# Edits to a minibinder for a SpoIIAA-like protein

A tryptophan on a helix of the target, a SpoIIAA-like protein from *Hymenobacter mucosus*, marks the site where the tail of an 80-residue minibinder rests. All structures and binding changes described here are computational predictions, unconfirmed by measurement.

Target sequence: MPSSFHFESTCFSNAACTVVCSSAGYVRLNWTAAVASTFALQQVYEQTTLAMQRLGLNKILSNHAHRRPISAEMQQWLAEVWVPKAIHDANYGYCAIVESEEALTRLAVRAVGTVVGKQISFRYFNTVAEAEEWLTAQ

Starting binder: NDDDDDVRAMEDFILRALREALREAERRGGSARTIEKLRRAVDYFEDYVRRARRRRRRHHHSSSSSTRRAAKIVAAALFF

Computed backbone of the complex, before any changes:
Amino acid sequence: MPSSFHFESTCFSNAACTVVCSSAGYVRLNWTAAVASTFALQQVYEQTTLAMQRLGLNKILSNHAHRRPISAEMQQWLAEVWVPKAIHDANYGYCAIVESEEALTRLAVRAVGTVVGKQISFRYFNTVAEAEEWLTAQ
Amino acid sequence: NDDDDDVRAMEDFILRALREALREAERRGGSARTIEKLRRAVDYFEDYVRRARRRRRRHHHSSSSSTRRAAKIVAAALFF
């Protein structure tokens, strides 16, 4: 096959998010602005790990252009349950986040990062194209 | 003791950075999403520190592992 041929397919979708698997070697989370239950949000993350496992991928592009802030319950579940499981089950290692105003959180992110450690490389980008370029170089 | 001083220093470092980021976002007119993420991070960690310091006074026990765990939850507020 020509090396420049790329395709994407939907691995899972619900009201909160469309999970897309890219032949460029990452899973993309296209978040919507919808209000979603904890169950629906957890489905997205569980299906993302399954997609990474099935395809041998360990990179996520999370598109937060429209995303709503998550609840404290989801924050705790992601930190304590999902992230450790994704690392263990899929060797999850890289997350590119597409979000405007990332500069406003940079001080907080740096402070937390120095305490939490470096099991996963997180990096912010203004556009999907920039995020994809970074992920494919990893 | 020195372990308690180290844990308090770590807590103060994180709190200061979170509060400053929130203050800067408010000053610069950040979006509602950005301000809410930072506010939730500040509120969570302030409550954690208050509870942790109360426990340490009663039990005289310090643990950086619990602080690192709380910082991971703050990271989720920022990254997700």

The binder's first helix lies along the target helix running from Leu104 to Val115, its second meets the loops around target Pro69 and Glu101, and its third leads the tail toward target Trp82. Each round edits the parent, the best design so far, and is compared with it.

## Round 1: Ile73→Val

Grafting Ile73→Val onto the starting design improves its predicted grip on the target. In the binder's third helix, isoleucine rests against target Gln76, Ala79 and Glu80. Valine keeps the Gln76 and Ala79 contacts and trades Glu80 for Gln75. The shorter branched side chain probably sits more comfortably against this partly polar helix. The variant becomes the parent.

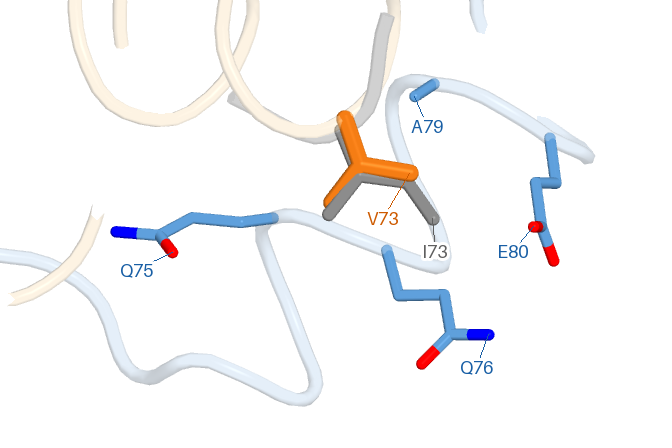
Ile73→Val beside target Gln75, Gln76, Ala79 and Glu80, with the old side chain gray, the new one orange and target residues blue. Dashes in these pictures mark polar contacts in a single prediction; some don't hold up in repeat predictions, and the text doesn't count them.

## Round 2: Leu78→Phe + Phe79→Ile

Provided Leu78→Phe + Phe79→Ile is present, the binder's hold is predicted to tighten greatly. At the end of the third helix, binder Leu78 touches target Ala108 and Val109; phenylalanine covers Thr105 and Val109 and keeps the backbone hydrogen bond to target Tyr124. In the tail, binder Phe79 meets target Ile97, Val109, Phe122 and Tyr124, whereas isoleucine meets Val116 and Phe122.

Moving the ring one position earlier may fit this largely hydrophobic surface better, although neither edit is tested alone. Binder Ala21 also gains contact with target Ala108. Both edits carry forward.

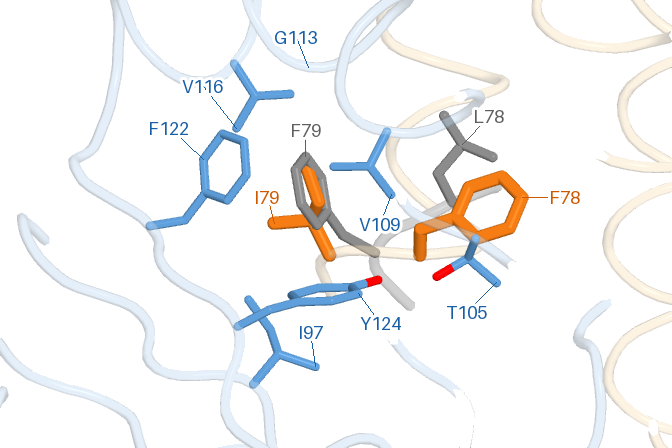
Leu78→Phe + Phe79→Ile among target Ile97, Thr105, Val109, Val116, Phe122 and Tyr124.

## Round 3: Ala77→Ser + Phe80→Gln

Assuming the binder acquires Ala77→Ser + Phe80→Gln, the complex is expected to be far less stable, and no reliable binding mode emerges. In the parent, third-helix Ala77 touches target Gln75. The binder's terminal Phe80 lies among target Val83, Tyr92, Val116 and Ile120, with its backbone hydrogen-bonded to Tyr45, His64 and Arg67. Both edits add polarity, and serine favors helices less than alanine does, but the loss cannot be assigned to either. The parent stays.

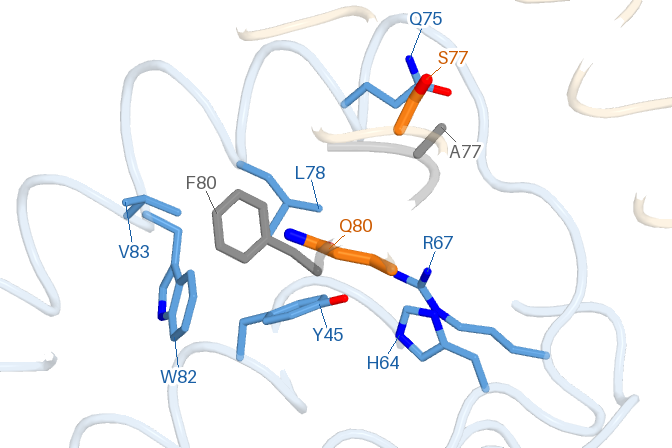
Ala77→Ser + Phe80→Gln laid onto the parent's pose, near target Tyr45, Gln75, Trp82 and Val83.

## Round 4: Glu20→Pro + Phe80→Tyr

When it comes to Glu20→Pro + Phe80→Tyr, predicted binding gets much worse, and the binder's placement is uncertain. Binder Glu20 lies within the first helix, against target Leu107. Proline lacks a backbone amide hydrogen and could kink that helix, while tyrosine adds a hydroxyl that the tail's surroundings must accommodate. Either could contribute, and neither is kept.

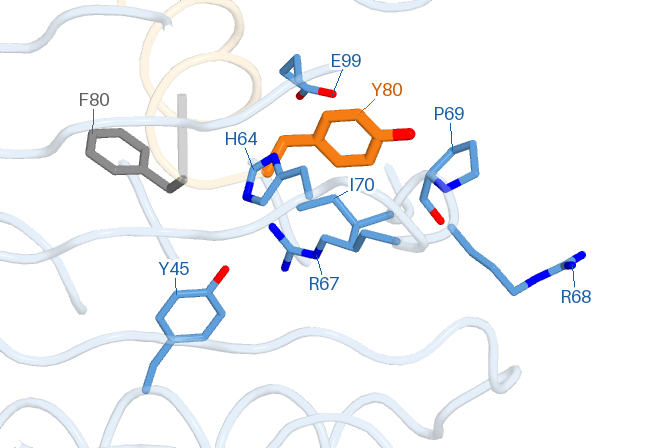
Phe80→Tyr with target Tyr45, His64, Arg67, Pro69 and Ile70.

## Round 5: Arg40→Tyr + Arg68→Asn

Grafting Arg40→Tyr + Arg68→Asn onto the parent leaves its modelled grip about the same. In the second helix, binder Arg40 donates a hydrogen bond to the backbone of target Ile70, a residue that tyrosine only grazes. In the third helix, asparagine at binder position 68 touches target Val115 just as arginine does. Neither arginine appears essential, and the parent is retained.

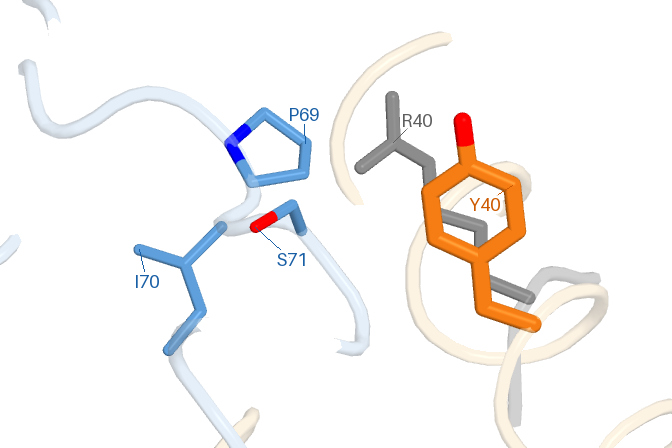
Arg40→Tyr beside target Pro69, Ile70 and Ser71.

## Round 6: Arg33→Asp + Glu36→Met

With Arg33→Asp + Glu36→Met present, the hold is predicted to loosen sharply, leaving no dependable model of the complex. Both residues belong to the binder's second helix and touch target Pro69 in the parent. Arg33 also forms a salt bridge with target Glu99 and hydrogen bonds to the backbone of His64 and Arg67. Aspartate reverses that charge, a plausible cause, though the pairing leaves methionine's part open. Both edits are dropped.

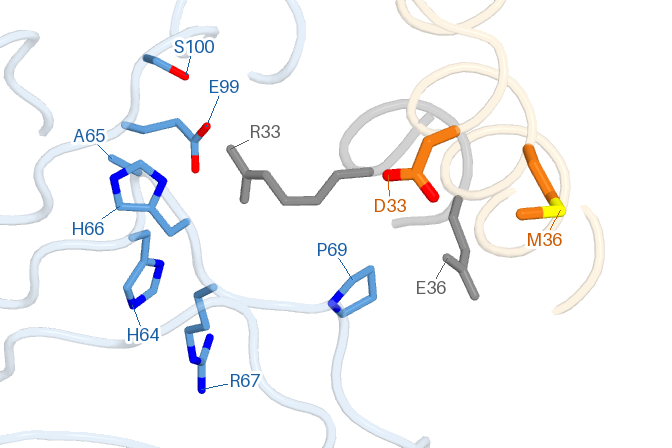
Arg33→Asp + Glu36→Met laid onto the parent's pose, by target His64, Arg67, Pro69 and Glu99.

## Round 7: Lys72→Arg + Ile79→Phe

If the binder acquires Lys72→Arg + Ile79→Phe, the computed complex is less stable. At third-helix position 72, contact shifts from target Val115 to Val116. The restored phenylalanine at binder position 79 keeps target Phe122 and reaches Val109 and Tyr124, but gives up Val116. Its ring may compete with binder Phe78 for room around Val109, although the arginine could also be responsible. The parent stands.

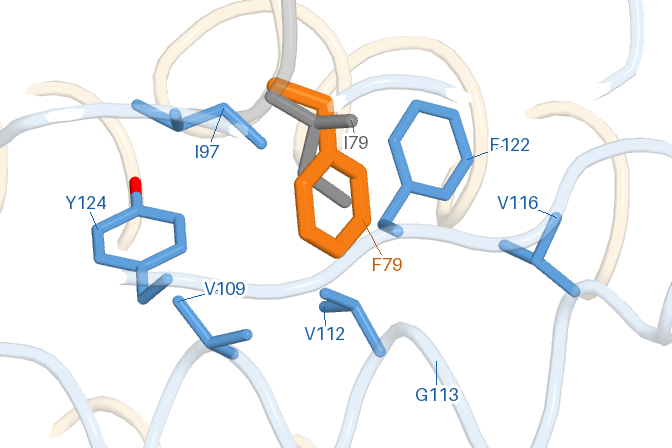
Ile79→Phe among target Ile97, Val109, Val116, Phe122 and Tyr124.

## Round 8: Arg33→Asp

As for Arg33→Asp alone, predicted binding gets much worse, again without a trustworthy pose. This edit is therefore enough to account for the loss in round 6. Aspartate cannot donate arginine's hydrogen bonds to the target backbone at His64 and Arg67, and it would bring a negative charge toward target Glu99. The binder keeps Arg33.

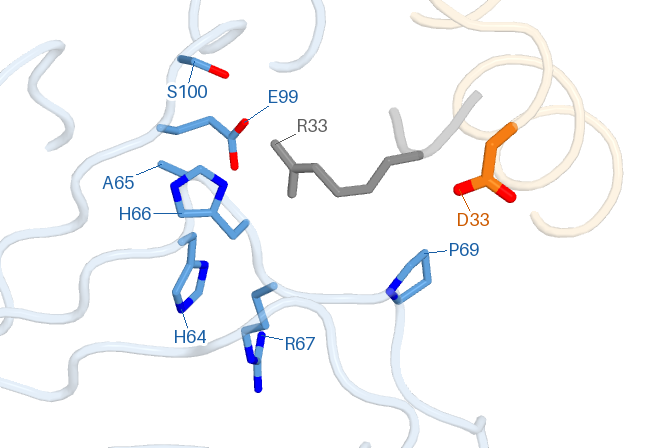
Arg33→Asp laid onto the parent's pose, by target His64, Arg67, Pro69 and Glu99.

## Round 9: Ser31→Glu + Lys37→Phe

Adding Ser31→Glu + Lys37→Phe to the parent greatly loosens its predicted grip. Binder Ser31, in the loop before the second helix, hydrogen-bonds to target Glu101 through both side chain and backbone. Glutamate keeps the backbone bond and gains one to target Ser100, but sets its negative charge close to Glu101.

In the second helix, phenylalanine at position 37 lies against target Arg67, Arg68 and Pro69, and lysine's salt bridge to Glu99 is lost. Both edits plausibly spoil the match to this acidic patch, and neither carries forward.

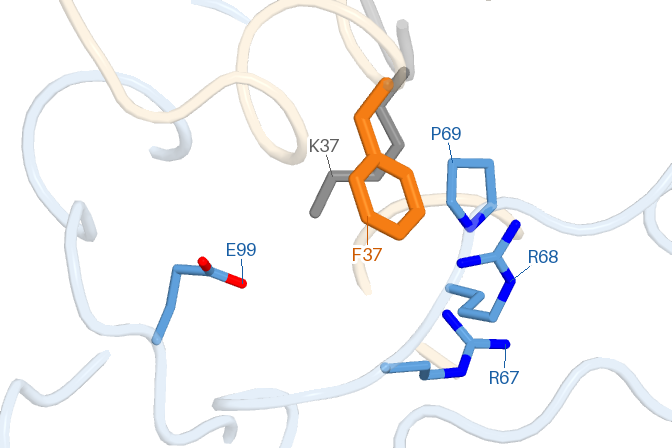
Lys37→Phe beside target Arg67, Arg68, Pro69 and Glu99.

## Round 10: Ala21→Val + Ala71→Tyr

Provided the binder carries Ala21→Val + Ala71→Tyr, its hold is expected to loosen markedly, and its position on the target is unresolved. In the parent, first-helix Ala21 faces target Ala108 and third-helix Ala71 faces target Val112. Alanine lets helices approach closely, so added bulk at either position could push them apart. The parent is unchanged.

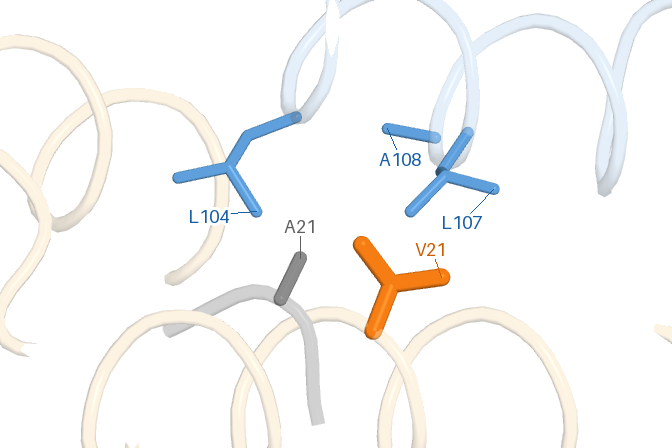
Ala21→Val next to target Leu104, Leu107 and Ala108.

## Round 11: Ala21→Gln + Glu36→Val

Assuming Ala21→Gln + Glu36→Val, the modelled complex is far less stable and has no well-defined arrangement. Glutamine puts a longer, polar side chain where binder Ala21 meets target Ala108. Valine replaces the glutamate touching target Pro69 with a residue less suited to a helix. Crowding at position 21 would fit this round and the previous one, but neither isolates it. Both edits are discarded.

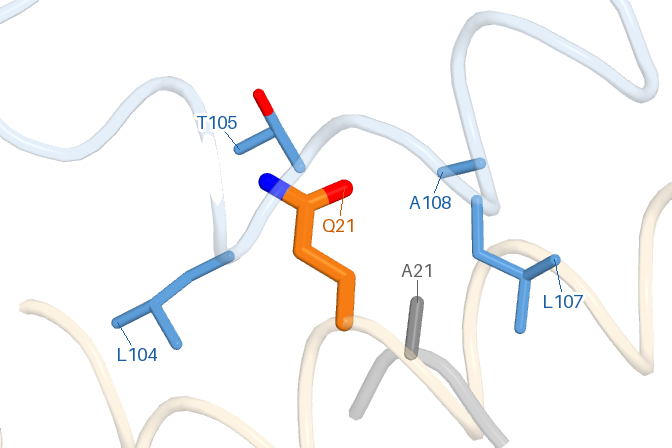
Ala21→Gln laid onto the parent's pose, near target Leu104, Thr105, Leu107 and Ala108.

## Round 12: Val74→Ile + Ile79→Val

In the case of Val74→Ile + Ile79→Val, predicted binding gets much worse. Third-helix position 74 touches target Val112 with either side chain. Valine at binder position 79 keeps target Phe122 and exchanges Val116 for Ile97, while binder Phe80 also loses Val116. The tail may be seated differently, but these modest shifts do not explain so large a loss. The parent remains.

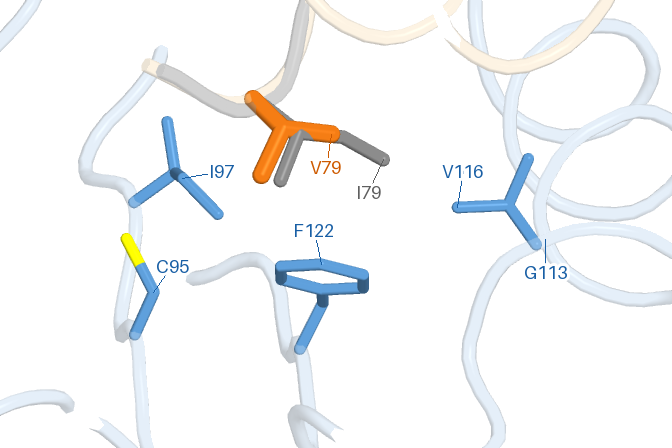
Ile79→Val among target Cys95, Ile97, Val116 and Phe122.

## Round 13: Ala21→Leu

Grafting Ala21→Leu onto the parent substantially weakens its computed grip. Leucine keeps the contact with target Ala108 and adds Leu107, but its first-helix neighbors lose theirs: binder Leu18 with Ala108, Glu20 with Leu107 and Ala25 with Leu104. The larger side chain appears to wedge the helices apart, which also fits the valine and glutamine variants. Ala21 stays.

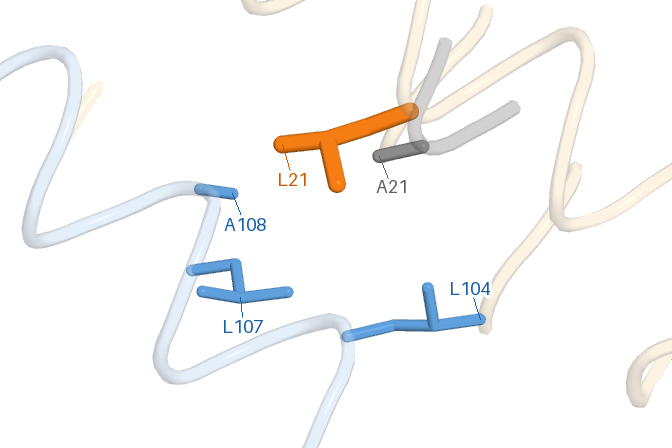
Ala21→Leu against target Leu104, Leu107 and Ala108.

## Round 14: Ala77→Val + Phe78→Trp

With Ala77→Val + Phe78→Trp in place, the hold is predicted to loosen greatly, and the binder cannot be placed with confidence. Both edits enlarge the end of the third helix, where Ala77 meets target Gln75 and Phe78 covers target Thr105 and Val109. Valine's branch or tryptophan's wider ring may exceed the available space. Neither is retained.

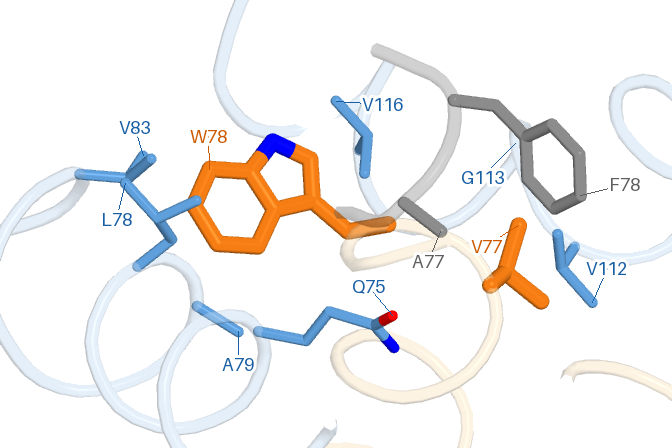
Ala77→Val + Phe78→Trp laid onto the parent's pose, near target Gln75, Ala79, Val112 and Val116.

## Round 15: Ile14→Met + Gly30→Asn

Should the binder acquire Ile14→Met + Gly30→Asn, the complex is expected to be far less stable, with no credible pose. In the parent, first-helix Ile14 only skims target Ala111 and Val112, and loop residue Gly30 only skims target Glu101 and Leu104. Such light contacts do not explain the result; a disturbance of the binder's own fold is possible. The parent stays.

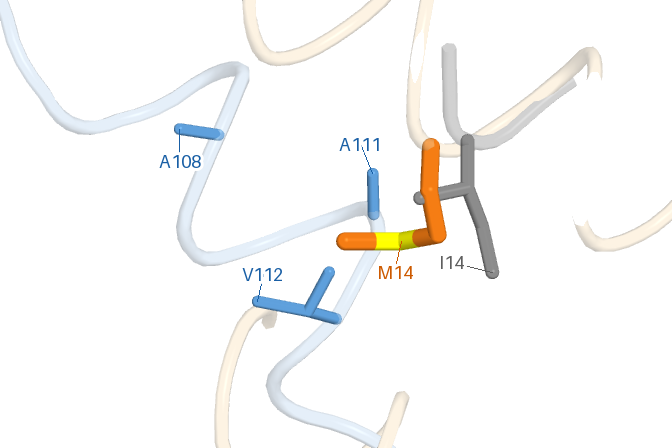
Ile14→Met laid onto the parent's pose, by target Ala108, Ala111 and Val112.

## Round 16: Arg40→Ile + Phe80→Gln

When it comes to Arg40→Ile + Phe80→Gln, predicted binding gets better. Isoleucine at binder position 40 gives up the hydrogen bond to target Ile70 and just brushes the region from Pro69 to Gln75. The terminal glutamine leaves phenylalanine's contacts with target Val83, Val116 and Ile120. It instead lies against Tyr45, Trp82 and Tyr92, hydrogen-bonds to Tyr92, and forms backbone bonds to Tyr45 and Ser62.

An amide plausibly suits this site, whose aromatic walls also offer polar partners, but credit cannot be divided between the edits. The same glutamine appears in round 3, so that loss probably involves Ala77→Ser or the absence of Ile40. This variant becomes the parent.

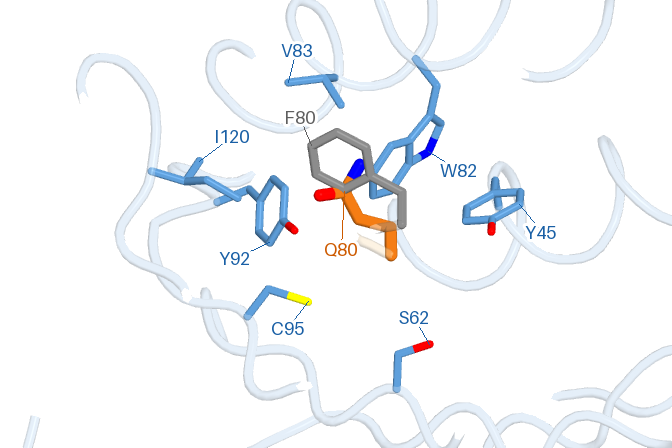
Phe80→Gln among target Tyr45, Ser62, Trp82, Val83 and Tyr92.

## Round 17: Ile14→Leu + Ala17→Met

Grafting Ile14→Leu + Ala17→Met onto the new parent sharply loosens its predicted grip and leaves the binding mode in doubt. Both first-helix residues sit at the fringe of the interface, Ile14 near target Ala111 and Val112, and Ala17 near target Leu107, Ala108 and Ala111. Methionine may crowd the helices, or leucine may alter the binder's core; the parent's contacts do not settle the cause. Neither edit is kept.

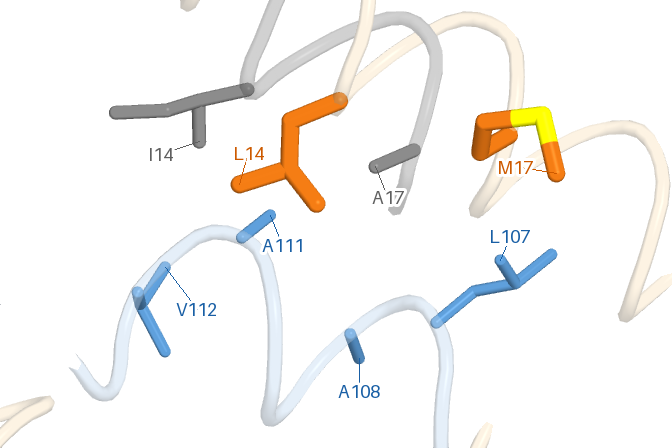
Ile14→Leu + Ala17→Met laid onto the parent's pose, along target Leu107, Ala108, Ala111 and Val112.

## Round 18: Ala25→Phe + Phe78→Gln

Provided Ala25→Phe + Phe78→Gln is present, the modelled hold loosens greatly, and no convincing placement is found. First-helix Ala25 sits against target Leu104, where a ring may not fit. Glutamine at binder position 78 removes the aromatic cover from target Thr105, Ala108 and Val109. Either change could be costly, and the parent stands.

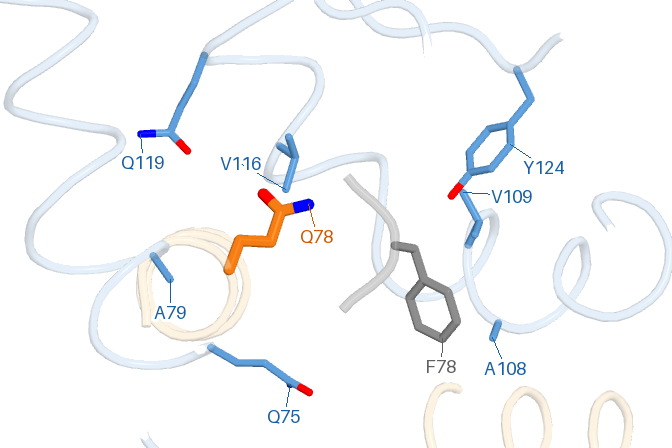
Phe78→Gln laid onto the parent's pose, near target Ala108, Val109, Val116 and Tyr124.

## Round 19: Glu20→Gly + Gln80→Asp

Assuming the binder acquires Glu20→Gly + Gln80→Asp, the predicted complex is far less stable and its geometry unreliable. Glycine removes the side chain touching target Leu107 and, like proline in round 4, may destabilize the first helix. Aspartate shortens the terminal side chain and adds charge among target Tyr45, Trp82 and Tyr92. The effects cannot be separated, and both edits are dropped.

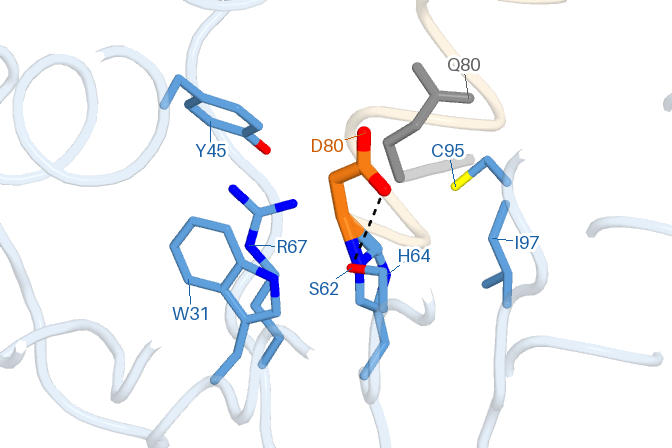
Gln80→Asp with target Trp31, Tyr45, Ser62, His64 and Arg67.

## The final design

The best design is that of round 16, carrying Arg40→Ile + Ile73→Val + Leu78→Phe + Phe79→Ile + Phe80→Gln. It is predicted to bind far better than the starting design, with a confidently modelled interface.

Final binder: NDDDDDVRAMEDFILRALREALREAERRGGSARTIEKLRIAVDYFEDYVRRARRRRRRHHHSSSSSTRRAAKVVAAAFIQ

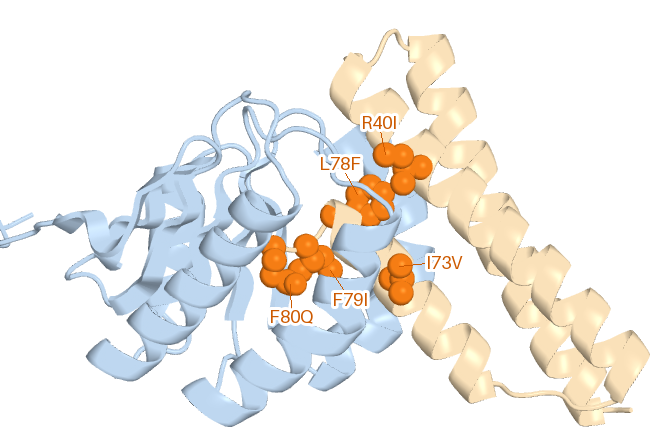
The final complex, with the target pale blue, the binder pale orange and side chains that differ from the start as orange spheres.

## What the target wants from a binder

The predictions favor a hydrophobic end to the binder's third helix: Phe78 over target Thr105, Ala108 and Val109, with its backbone bonded to Tyr124, followed by Ile79 against target Cys95 and Phe122. Valine is preferred to isoleucine at binder position 73, beside target Gln75 and Gln76. Among target Tyr45, Trp82 and Tyr92, a neutral Gln80 is favored, at least when paired with Ile40.

The target loop carrying Glu99 and Glu101 favors positive charge and hydrogen-bond donors. In the final model, binder Lys37 pairs with Glu99, Ser31 and Thr34 bond to Glu101, and Arg33 bonds to the backbone of target Arg67. Binder positions 40 and 68 appear more tolerant.

Where helices meet, the predictions favor small side chains, most clearly at binder Ala21 and, on evidence from paired edits only, at Ala17, Ala25, Ala71 and Ala77. The clearest things to avoid are bulk at position 21 and negative charge at position 33. Paired edits also argue against glutamate at 31, proline or glycine at 20, tryptophan or glutamine at 78, and aspartate at 80.